# A helical minibinder on the surface of MoeZ

The surface covered by this binder belongs to MoeZ, a putative adenylyltransferase/sulfurtransferase from Pseudomonadota, and the sequence used may represent only one domain of the protein. It combines a patch of aromatic and other nonpolar side chains with a neighbouring stretch rich in aspartate. All the structures and binding effects described here were computed rather than measured.

Target sequence: MKTFDDMIAECLEQGVQELMPWDLSEWLEEATRKSPILLDIREPYEYQQFHLENSINVPRGILESACEYGYEETVPEMACSRERDIVLICRSGKRSVLAAYTLHQMGFHNTISLKTGVKGWNDFDQPMINNESAEVDLDEVDAILTEKPTPAQLGVKI

Starting binder sequence: GEESLREWFEEILEEMRKNPAKFGIFLKKALKKLKKKYRDEGFTDEEIQIVFAFFKEARKIKKEYEEEEEEEEQ

Predicted starting complex, target first:
Amino acid sequence: MKTFDDMIAECLEQGVQELMPWDLSEWLEEATRKSPILLDIREPYEYQQFHLENSINVPRGILESACEYGYEETVPEMACSRERDIVLICRSGKRSVLAAYTLHQMGFHNTISLKTGVKGWNDFDQPMINNESAEVDLDEVDAILTEKPTPAQLGVKI
Amino acid sequence: GEESLREWFEEILEEMRKNPAKFGIFLKKALKKLKKKYRDEGFTDEEIQIVFAFFKEARKIKKEYEEEEEEEEQ
């Protein structure tokens, strides 16, 4: 049986690229370098609370069809962007590794996963906005991102 | 490893507390070491937690210094 971590390790072994929040921050500040597409694959309720400025939300569950023409969920900006650099973003950088692998197989050969996700971005003191485009308080984001699993979520039976 | 990284960050944080006006210099020093370690060794999950605990503490030091500067200017 493969675990989630086993699947991630296999994707990395197959060549999925990662970058750290400080690498992405430097990239976004380079005036002469074309910015990557910032693709946030979290669920809409996660995205609406806080996300990187200029990011696009395509939840993981619709990612494949959203990135091709011909579906009701097609996101045209993604379907036409196989030549672009694409940074995939999730909560902690795990889901995004699998998503980067998936898009690479679909012809998006410049996919890169943000290691540590929005949690690392926030912990590296980088700004995020909400759906009203207002900057969010980094300490409030940290409180949301450090919530612990319940006993039921840990598999503890009473 | 993890113990060495934790000890080094504690030293940097102490220097930041003593000389918060030099915050940017200490942050660049820490970032240079982190980039080298990641390139050479990567990070374990435990090391990542230590790294971001450092950045959280550094942020607190910066905020306190900037608030003191604003109050003195007003």
């Amino acid at each position: 049986m493969k675990t989630f971590d086993d699947m991630i390790a296999e994707c990395l072994e197959q060549g999925v690229q990662e970058l750290m929040p400080w690498d992405l921050s430097e990239w976004l500040e380079e005036a002469t370098r074309k910015s990557p597409i910032l693709l946030d694959i979290r669920e809409p309720y996660e995205y609406q609370q806080f996300h990187l400025e200029n990011s696009i939300n395509v939840p993981r569950g619709i990612l494949e069809s959203a990135c091709e023409y011909g579906y009701e969920e097609t996101v045209p900006e993604m379907a036409c962007s196989r030549e672009r650099d694409i940074v995939l973003i999730c909560r902690s950088g795990k889901r995004s590794v699998l998503a980067a692998y998936t898009l690479h197989q679909m012809g998006f050969h410049n996919t890169i996963s943000l290691k540590t996700g929005v949690k690392g971005w926030n912990d590296f003191d980088q700004p995020m906005i909400n759906n009203e485009s207002a900057e969010v308080d980094l300490d409030e984001v940290d409180a949301i991102l450090t919530e612990k699993p319940t006993p039921a979520q840990l598999g503890v039976k009473i | 490893g993890e113990e060495s990284l934790r000890e080094w960050f504690e030293e940097i944080l102490e220097e930041m507390r003593k000389n918060p006006a030099k915050f940017g210099i200490f942050l660049k020093k820490a970032l240079k070491k982190l980039k080298k370690k990641y390139r050479d060794e990567g990070f374990t999950d435990e090391e990542i937690q230590i790294v971001f605990a450092f950045f959280k503490e550094a942020r607190k030091i910066k905020k306190e210094y900037e608030e003191e500067e604003e109050e003195e200017e007003q």

The 74-residue starting design met the target through its second and third helices and the loop between them. Binder Leu31, Leu34, Lys35, Phe43 and Phe55 gathered around target Trp22, while binder Tyr38, Ile48 and Phe52 covered adjoining ground that included target Met20, Lys115 and Thr116. Further along helix 3, Lys56, Arg59 and Lys63 faced the target's aspartates. Each variant was built on the best design at that point, called the current lead, and was compared with it.

## Helix 1 and the middle of the interface

With Phe9→Leu, predicted binding improved relative to the starting design. Position 9 lay in helix 1, and neither side chain made a steady contact with the target. Elsewhere, binder Leu34 loosened its contact with target Trp22. The contacts did not explain the gain, although a change in the binder's internal packing was one possibility. This variant became the current lead.

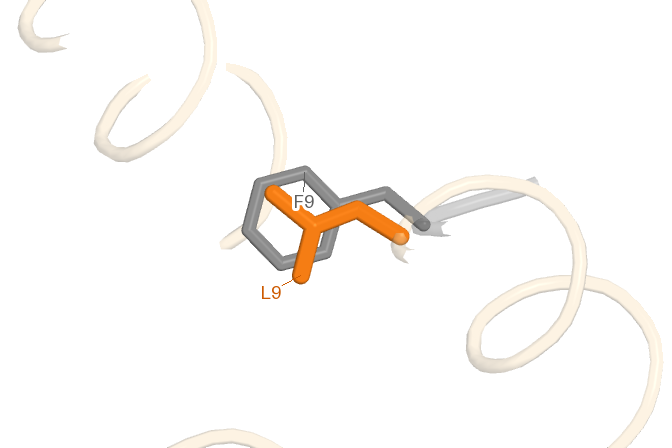
The Phe9→Leu site, with no target residue near enough to draw; in all close-ups the old side chain is gray, the new one orange and target residues blue. In every panel, a dashed line is a polar contact in that particular model; some don't hold up in repeat predictions, and the text doesn't count them.

Relative to the current lead, Lys56→Gly made the modelled interaction weaker. This helix 3 lysine had rested against target Asp123 and formed a salt bridge with Asp142, though it also lay near the like charge of target Lys119. Glycine kept no steady contact, and binder Arg59 lost its packing against target Leu138. Giving up the salt bridge probably contributed, as may glycine's poor ability to support a helix. Lys56 was retained.

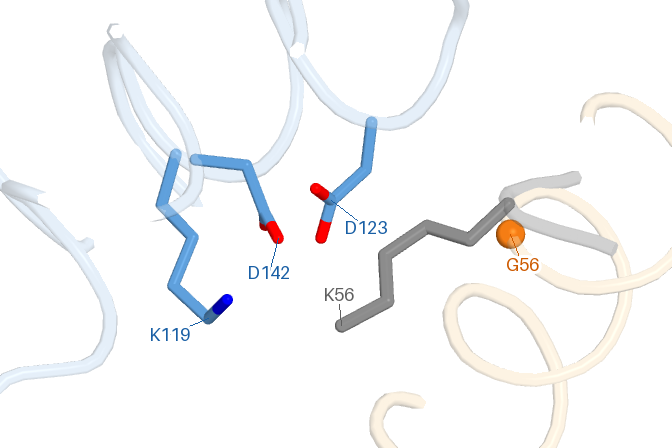
Lys56→Gly beside target Lys119, Asp123 and Asp142.

The Lys35→Tyr + Lys56→Arg variant would be expected to bind far more weakly than the current lead. In helix 2, Lys35 had laid its hydrocarbon chain against target Trp22 and paired its charge with Glu26. Tyrosine could not supply that charge, while arginine at 56 kept a positive charge in a bulkier form. The variant could not be placed reliably on the target, so its contacts were unknown and neither mutation could be singled out. Both were discarded.

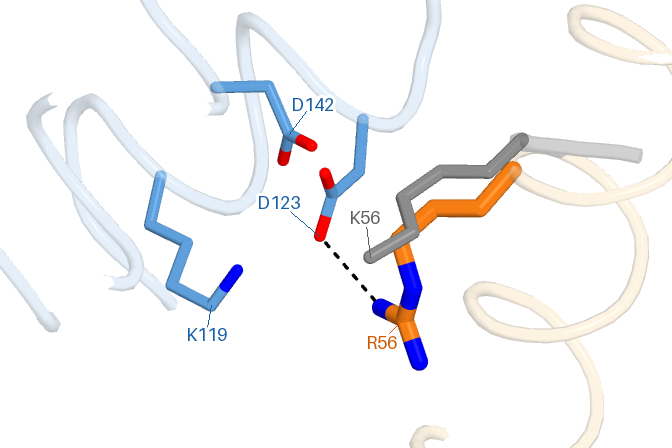
Lys56→Arg with target Lys119, Asp123 and Asp142.

In the computational screen, Phe52→Leu was predicted to strengthen binding. The phenylalanine in helix 3 had touched target Met20, Pro21, Thr116, Gly120, Asp123 and Phe124, whereas leucine touched only Thr116. Around it, binder Ile48 gained contact with target Lys115, Lys56 settled against target Asp142, and Lys62 replaced Arg59 as the salt-bridge partner of target Asp125. The smaller side chain may have let the helix seat more comfortably, a reminder that touching more residues need not mean a better fit. Leu52 was carried forward.

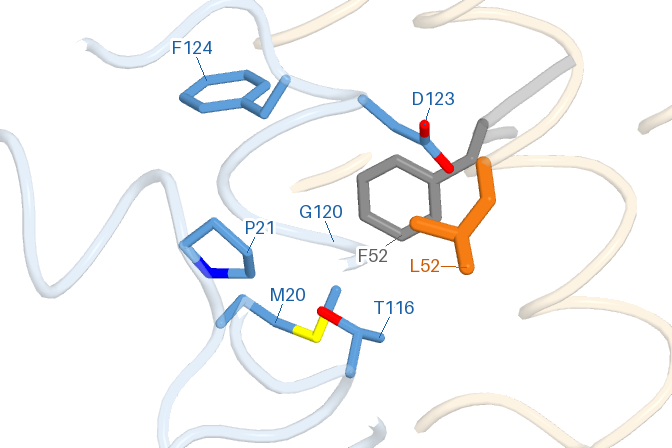
Phe52→Leu among target Met20, Pro21, Thr116, Gly120, Asp123 and Phe124.

## Helix 2 and the acidic stretch

For Leu34→Phe + Lys35→Gln, predicted binding deteriorated sharply. Leu34 had only grazed target Trp22, and phenylalanine packed against it more fully. Gln35 also kept contact with Trp22 but offered target Glu26 a hydrogen bond in place of a salt bridge. Binder Tyr38, Ile48 and Lys56 lost packing against target Lys115, Thr116 and Asp142, respectively. Either the added bulk or the missing charge could have unsettled the interface, and the lead was left as it was.

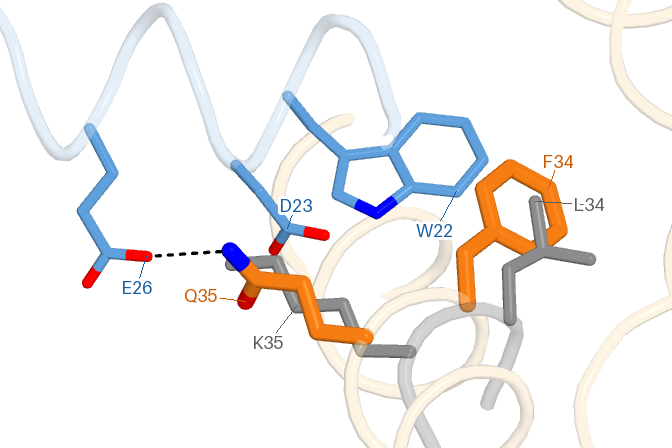
Leu34→Phe + Lys35→Gln near target Trp22, Asp23 and Glu26.

Arg59→Glu made the computed interaction far weaker than that of the current lead. From helix 3, the arginine had hydrogen-bonded to the backbone of target Asn122, lain against Asp125 and Leu138, and formed a salt bridge with Asp139. No dependable binding arrangement emerged for the glutamate variant. A negative charge among so many aspartates would probably be repelled, and glutamate could not donate the hydrogen bond. Arg59 stayed.

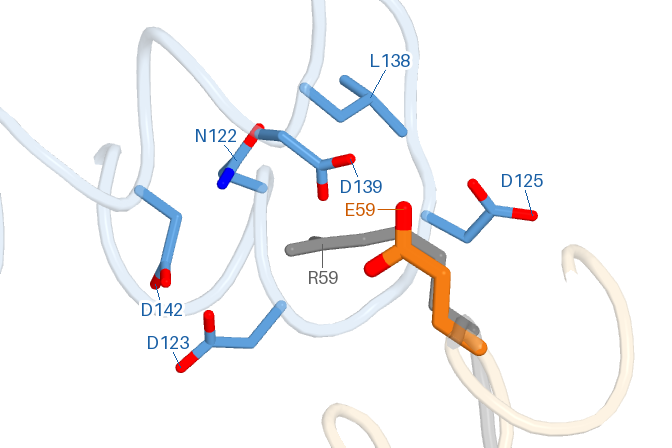
Arg59→Glu amid target Asn122, Asp123, Asp125, Leu138, Asp139 and Asp142.

One would expect Lys37→Ile + Tyr38→Trp + Lys63→Arg to bind more tightly than the current lead. Position 37 had no steady target contact before or after, and arginine at 63 kept the lysine's salt bridges to target Asp137 and Asp139. At position 38 in helix 2, tyrosine had covered target Met20 and Lys115, and the larger tryptophan ring also reached Glu18 and Trp22. Binder Leu34 regained its packing on that same target tryptophan. The broader ring was a plausible source of the gain, but this variant could not separate the mutations, and all three entered the lead.

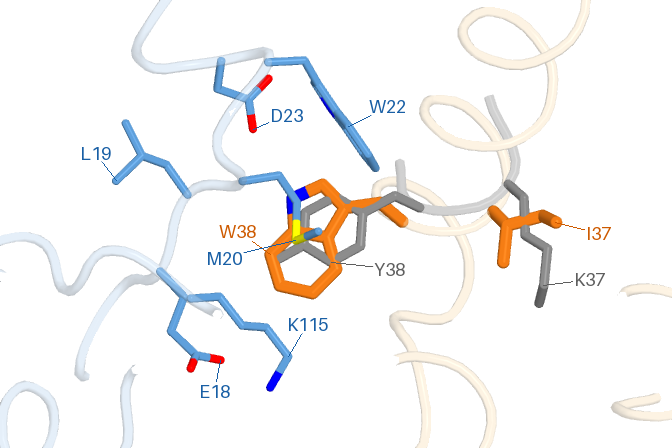
Lys37→Ile + Tyr38→Trp, with target Glu18, Leu19, Met20, Trp22, Asp23 and Lys115.

## Along helix 3 and out to the chain ends

Glu73→Asn was predicted to leave binding essentially unchanged. The position lay at the far end of helix 3, where neither residue made steady contact with the target, so removing the charge apparently mattered little. The mutation was not adopted.

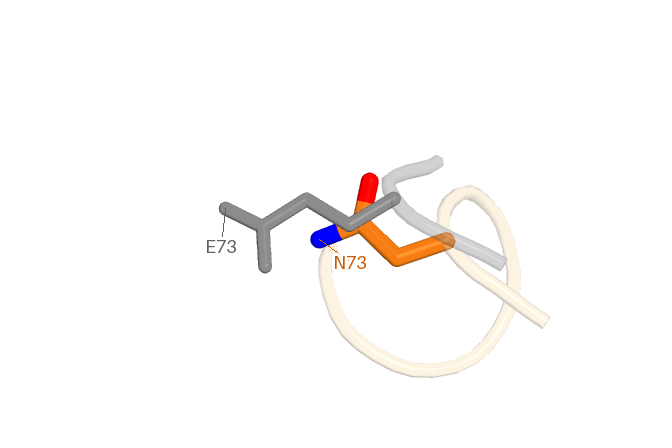
Glu73→Asn, with no target residue close enough to be shown.

With Leu52→Met + Lys56→Gly + Glu57→Met, predicted binding persisted at about the level of the current lead. Met52 kept the contact with target Thr116 and added Lys119, while position 57 remained out of contact. Gly56 only brushed target Asp123 and gave up the salt bridge to Asp142, but binder Lys60 now paired with that aspartate. Binder Trp38 also gained a hydrogen bond to target Asp23, and Arg63 packed against target Asp139. The substitute salt bridge might explain why glycine was tolerated here when it had lowered predicted binding on its own. The lead did not change.

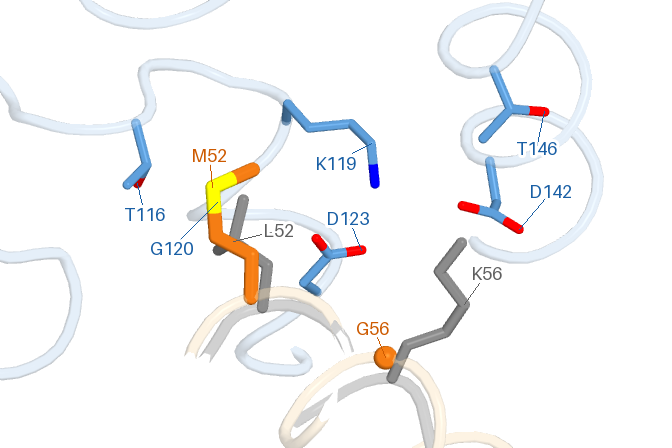
Leu52→Met + Lys56→Gly facing target Thr116, Lys119, Gly120, Asp123, Asp142 and Thr146.

Relative to the current lead, Arg59→His made the modelled interaction much weaker. Histidine packed against target Phe124 and Asp125 and hydrogen-bonded to the latter, but the arginine's links to Asn122, Leu138 and Asp139 were gone. Binder Lys62 and Arg63 also lost their salt bridges to target Asp125 and Asp137, although Val51 gained contact with target Trp22. Shorter and usually uncharged, histidine seemed unable to hold this polar network together, and it was rejected.

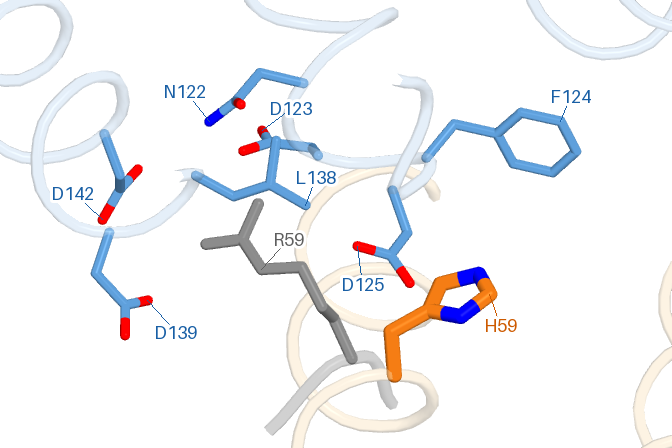
Arg59→His with target Asn122, Asp123, Phe124, Asp125, Leu138, Asp139 and Asp142.

The Glu2→Leu + Trp8→Tyr + Leu52→Met variant would be expected to bind about as tightly as the current lead. Both helix 1 positions stayed clear of the target. Methionine at 52 again touched target Thr116 and Lys119, suggesting that a flexible nonpolar chain could stand in for leucine. None of these mutations was kept.

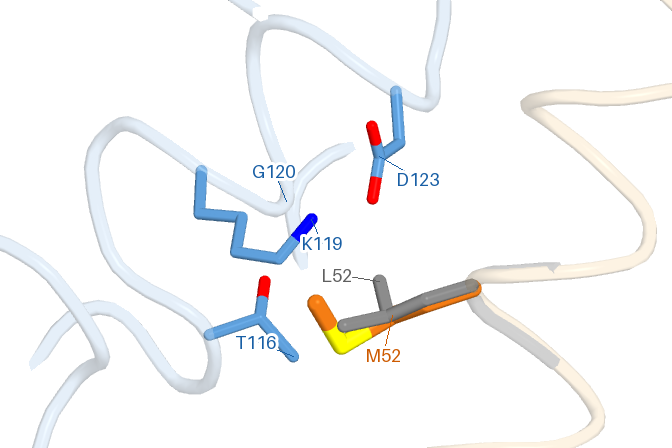
Leu52→Met beside target Thr116, Lys119, Gly120 and Asp123.

In the screen, Trp38→Asp + Arg59→Val was predicted to weaken binding greatly. Aspartate gave up the ring's packing on target Glu18, Met20, Trp22 and Lys115 and put a negative charge close to target Asp23. Valine touched only target Asp125, having neither the reach nor the polar groups of arginine. Binder Val51 gained contact with target Trp22 as Leu34 lost it. With two regions disturbed at once, the loss could not be apportioned, and both mutations were dropped.

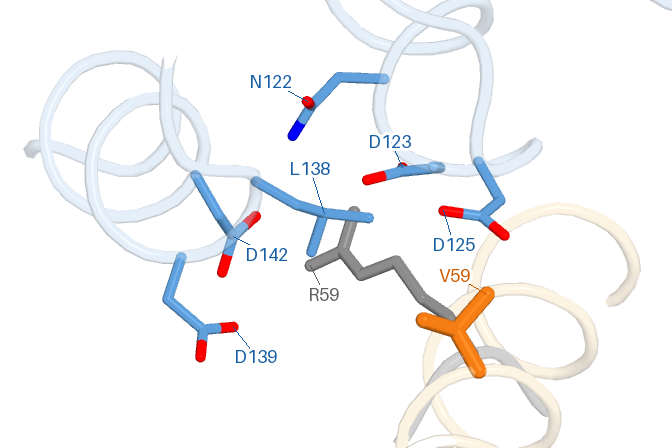
Arg59→Val opposite target Asn122, Asp123, Asp125, Leu138, Asp139 and Asp142.

For Ser4→Ala + Leu52→Met, computed binding stayed about the same. Position 4 in helix 1 had no steady target contact with either residue. This time Met52 lay against target Gly120 and Asp123 as well as Thr116, while binder Leu34 slipped off target Trp22. Methionine's wider reach again came with no clear predicted benefit, and the lead kept Ser4 and Leu52.

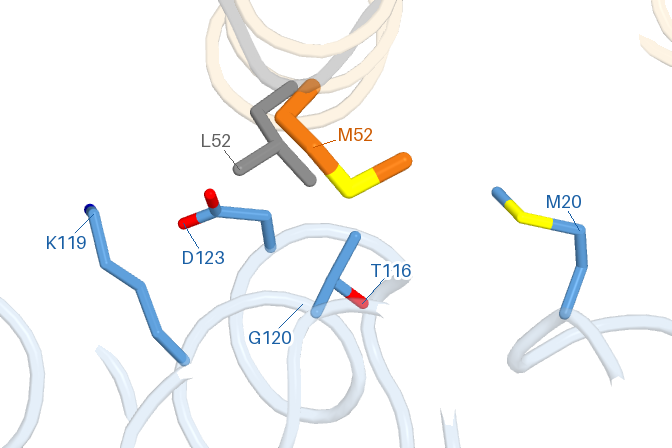
Leu52→Met with target Met20, Thr116, Lys119, Gly120 and Asp123.

Glu11→Ser made the predicted interaction neither appreciably stronger nor weaker. Neither side chain at this helix 1 position engaged the target, which was consistent with the outcome. Glu11 remained in the lead.

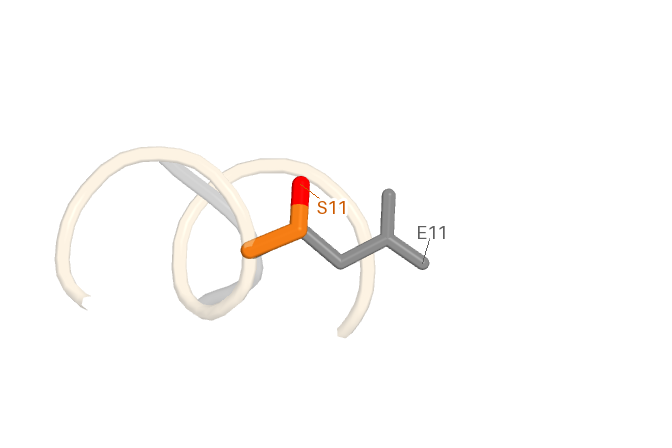
Glu11→Ser, with no target residue within drawing range.

## The aromatic patch and its polar borders

One would expect the Phe55→Leu + Arg63→Lys variant to bind more tightly than the current lead. Phe55 in helix 3 had packed against target Trp22, Asp123 and Phe124, and leucine kept the latter two contacts. Lysine, the starting residue at 63, preserved the salt bridges to target Asp137 and Asp139. Meanwhile binder Trp38 gained contact with target Leu19 and a hydrogen bond to Asp23, and binder Phe43 reached target Met20. As at position 52, removing a ring may have allowed neighbouring residues to settle. Both mutations were carried forward.

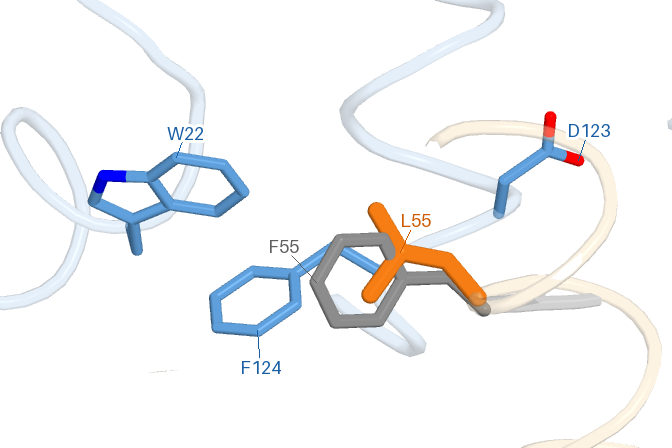
Phe55→Leu against target Trp22, Asp123 and Phe124.

Tested on this new lead, Arg59→His was predicted to weaken binding. Histidine hydrogen-bonded to target Asp125 and Asp139 and kept the packing on Asp125 and Leu138, but it lacked the Asn122 backbone bond and the Asp139 salt bridge. Binder Lys63 packed against target Asp139 and lost its pairing with Asp137. The better-preserved contacts may explain why the predicted penalty was milder than before. Arginine was again retained.

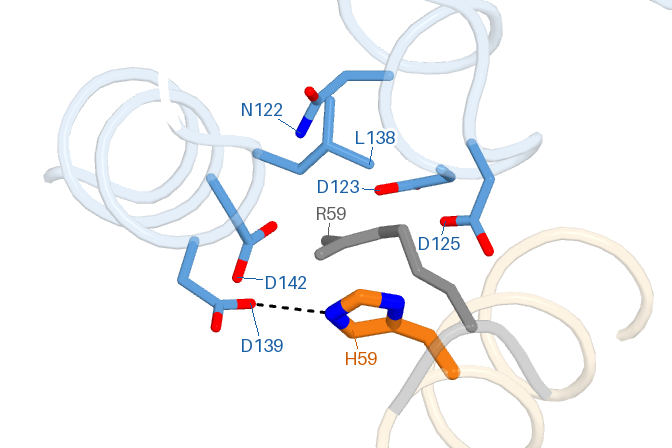
Arg59→His among target Asn122, Asp123, Asp125, Leu138, Asp139 and Asp142.

With Lys63→Arg, predicted binding held roughly steady. Arginine maintained both salt bridges, to target Asp137 and Asp139, and added packing against Asp139, while binder Arg59 gained a salt bridge to target Asp123. The two positive residues thus appeared interchangeable at 63, which pointed to Phe55→Leu as the main source of the gain from the earlier pair. The lead kept Lys63.

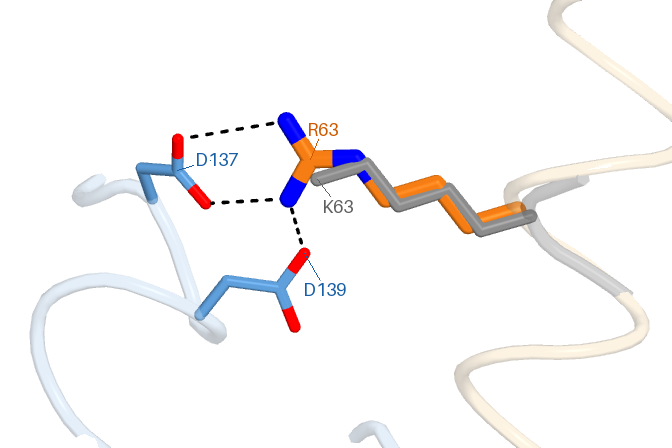
Lys63→Arg facing target Asp137 and Asp139.

Relative to the current lead, Leu31→Phe + Phe43→Leu made the modelled interaction far weaker. Leu31 in helix 2 had touched both target Trp22 and Phe124, but phenylalanine touched only Phe124. In the loop, Phe43 had covered target Met20 and Trp22, whereas leucine made just glancing contact with Trp22. Binder Val51 also left target Trp22, and Ile48 left target Thr116. New contacts, including binder Trp38 with target Trp22 and a salt bridge from binder Asp45 to target Lys115, evidently did not compensate. Poorer enclosure of the target tryptophan was a likely cause, though neither mutation was tested alone, and both were set aside.

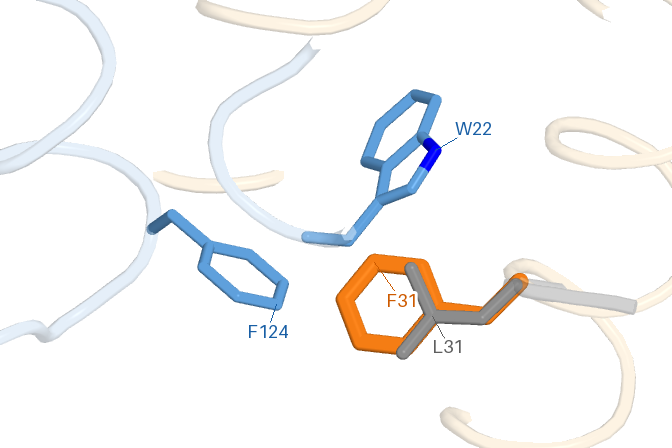
Leu31→Phe next to target Trp22 and Phe124.

The Trp38→Met variant would be expected to bind far more weakly than the current lead. Tryptophan had spread across target Glu18, Leu19, Met20 and Lys115 and donated a hydrogen bond to Asp23. The methionine variant yielded no trustworthy placement on the target. Although nonpolar, methionine had neither a broad flat face nor a hydrogen-bond donor, so hydrophobicity alone seemed insufficient here. Trp38 was kept.

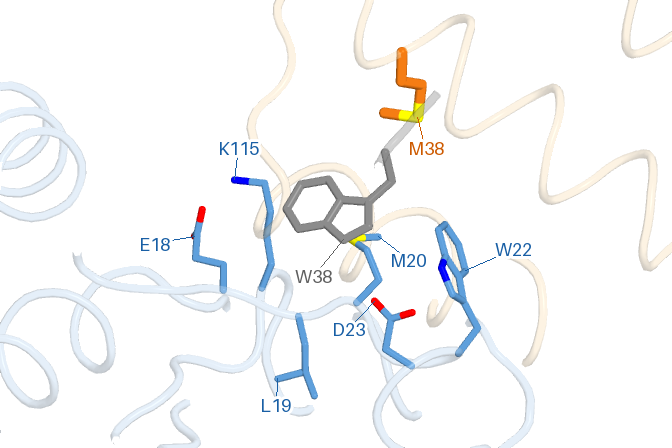
Trp38→Met, overlaid on the earlier design's pose, with target Glu18, Leu19, Met20, Trp22, Asp23 and Lys115.

## The complete interface

The best design overall was the lead produced by Phe55→Leu + Arg63→Lys. It differed from the start by Phe9→Leu + Lys37→Ile + Tyr38→Trp + Phe52→Leu + Phe55→Leu, position 63 having returned to lysine. It was predicted to bind far better than the starting design, and its interface was modelled with confidence.

Final binder sequence: GEESLREWLEEILEEMRKNPAKFGIFLKKALKKLKKIWRDEGFTDEEIQIVLAFLKEARKIKKEYEEEEEEEEQ

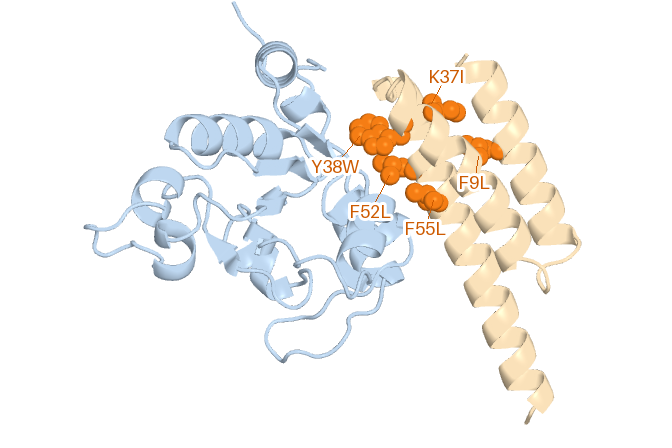
The whole final complex, with the target pale blue, the binder pale orange and the side chains that differ from the start as orange spheres.

## What this target wants from a binder

The predictions favored a close-fitting nonpolar collar around target Trp22, supplied by binder Leu31, Leu34, Phe43, Val51 and the hydrocarbon chain of Lys35, whose charge also met target Glu26. Paired mutations that disturbed this collar or its salt bridge fared very poorly. Beside it, binder position 38 was best served by a broad aromatic ring, with tryptophan covering target Glu18 through Met20 and Lys115 and bonding to Asp23. On helix 3, next to the contacts of Ile48, moderate size was preferred. Leucine did better than phenylalanine at 52 and apparently at 55, and methionine was tolerated at 52.

Across the acidic stretch, the predictions favored long, positively charged side chains. Binder Arg59, reaching both the target Asn122 backbone and Asp139, outperformed every replacement tried. Lys56 paired with target Asp142 and Lys62 with target Asp125, while either lysine or arginine at 63 served target Asp137 and Asp139. Mutations away from the interface mostly mattered little, Phe9→Leu being the unexplained exception. The computed results argued against shortening or reversing the charge of Arg59, leaving target Asp142 without a partner, removing the ring at 38, and adding bulk simply to touch more of the target.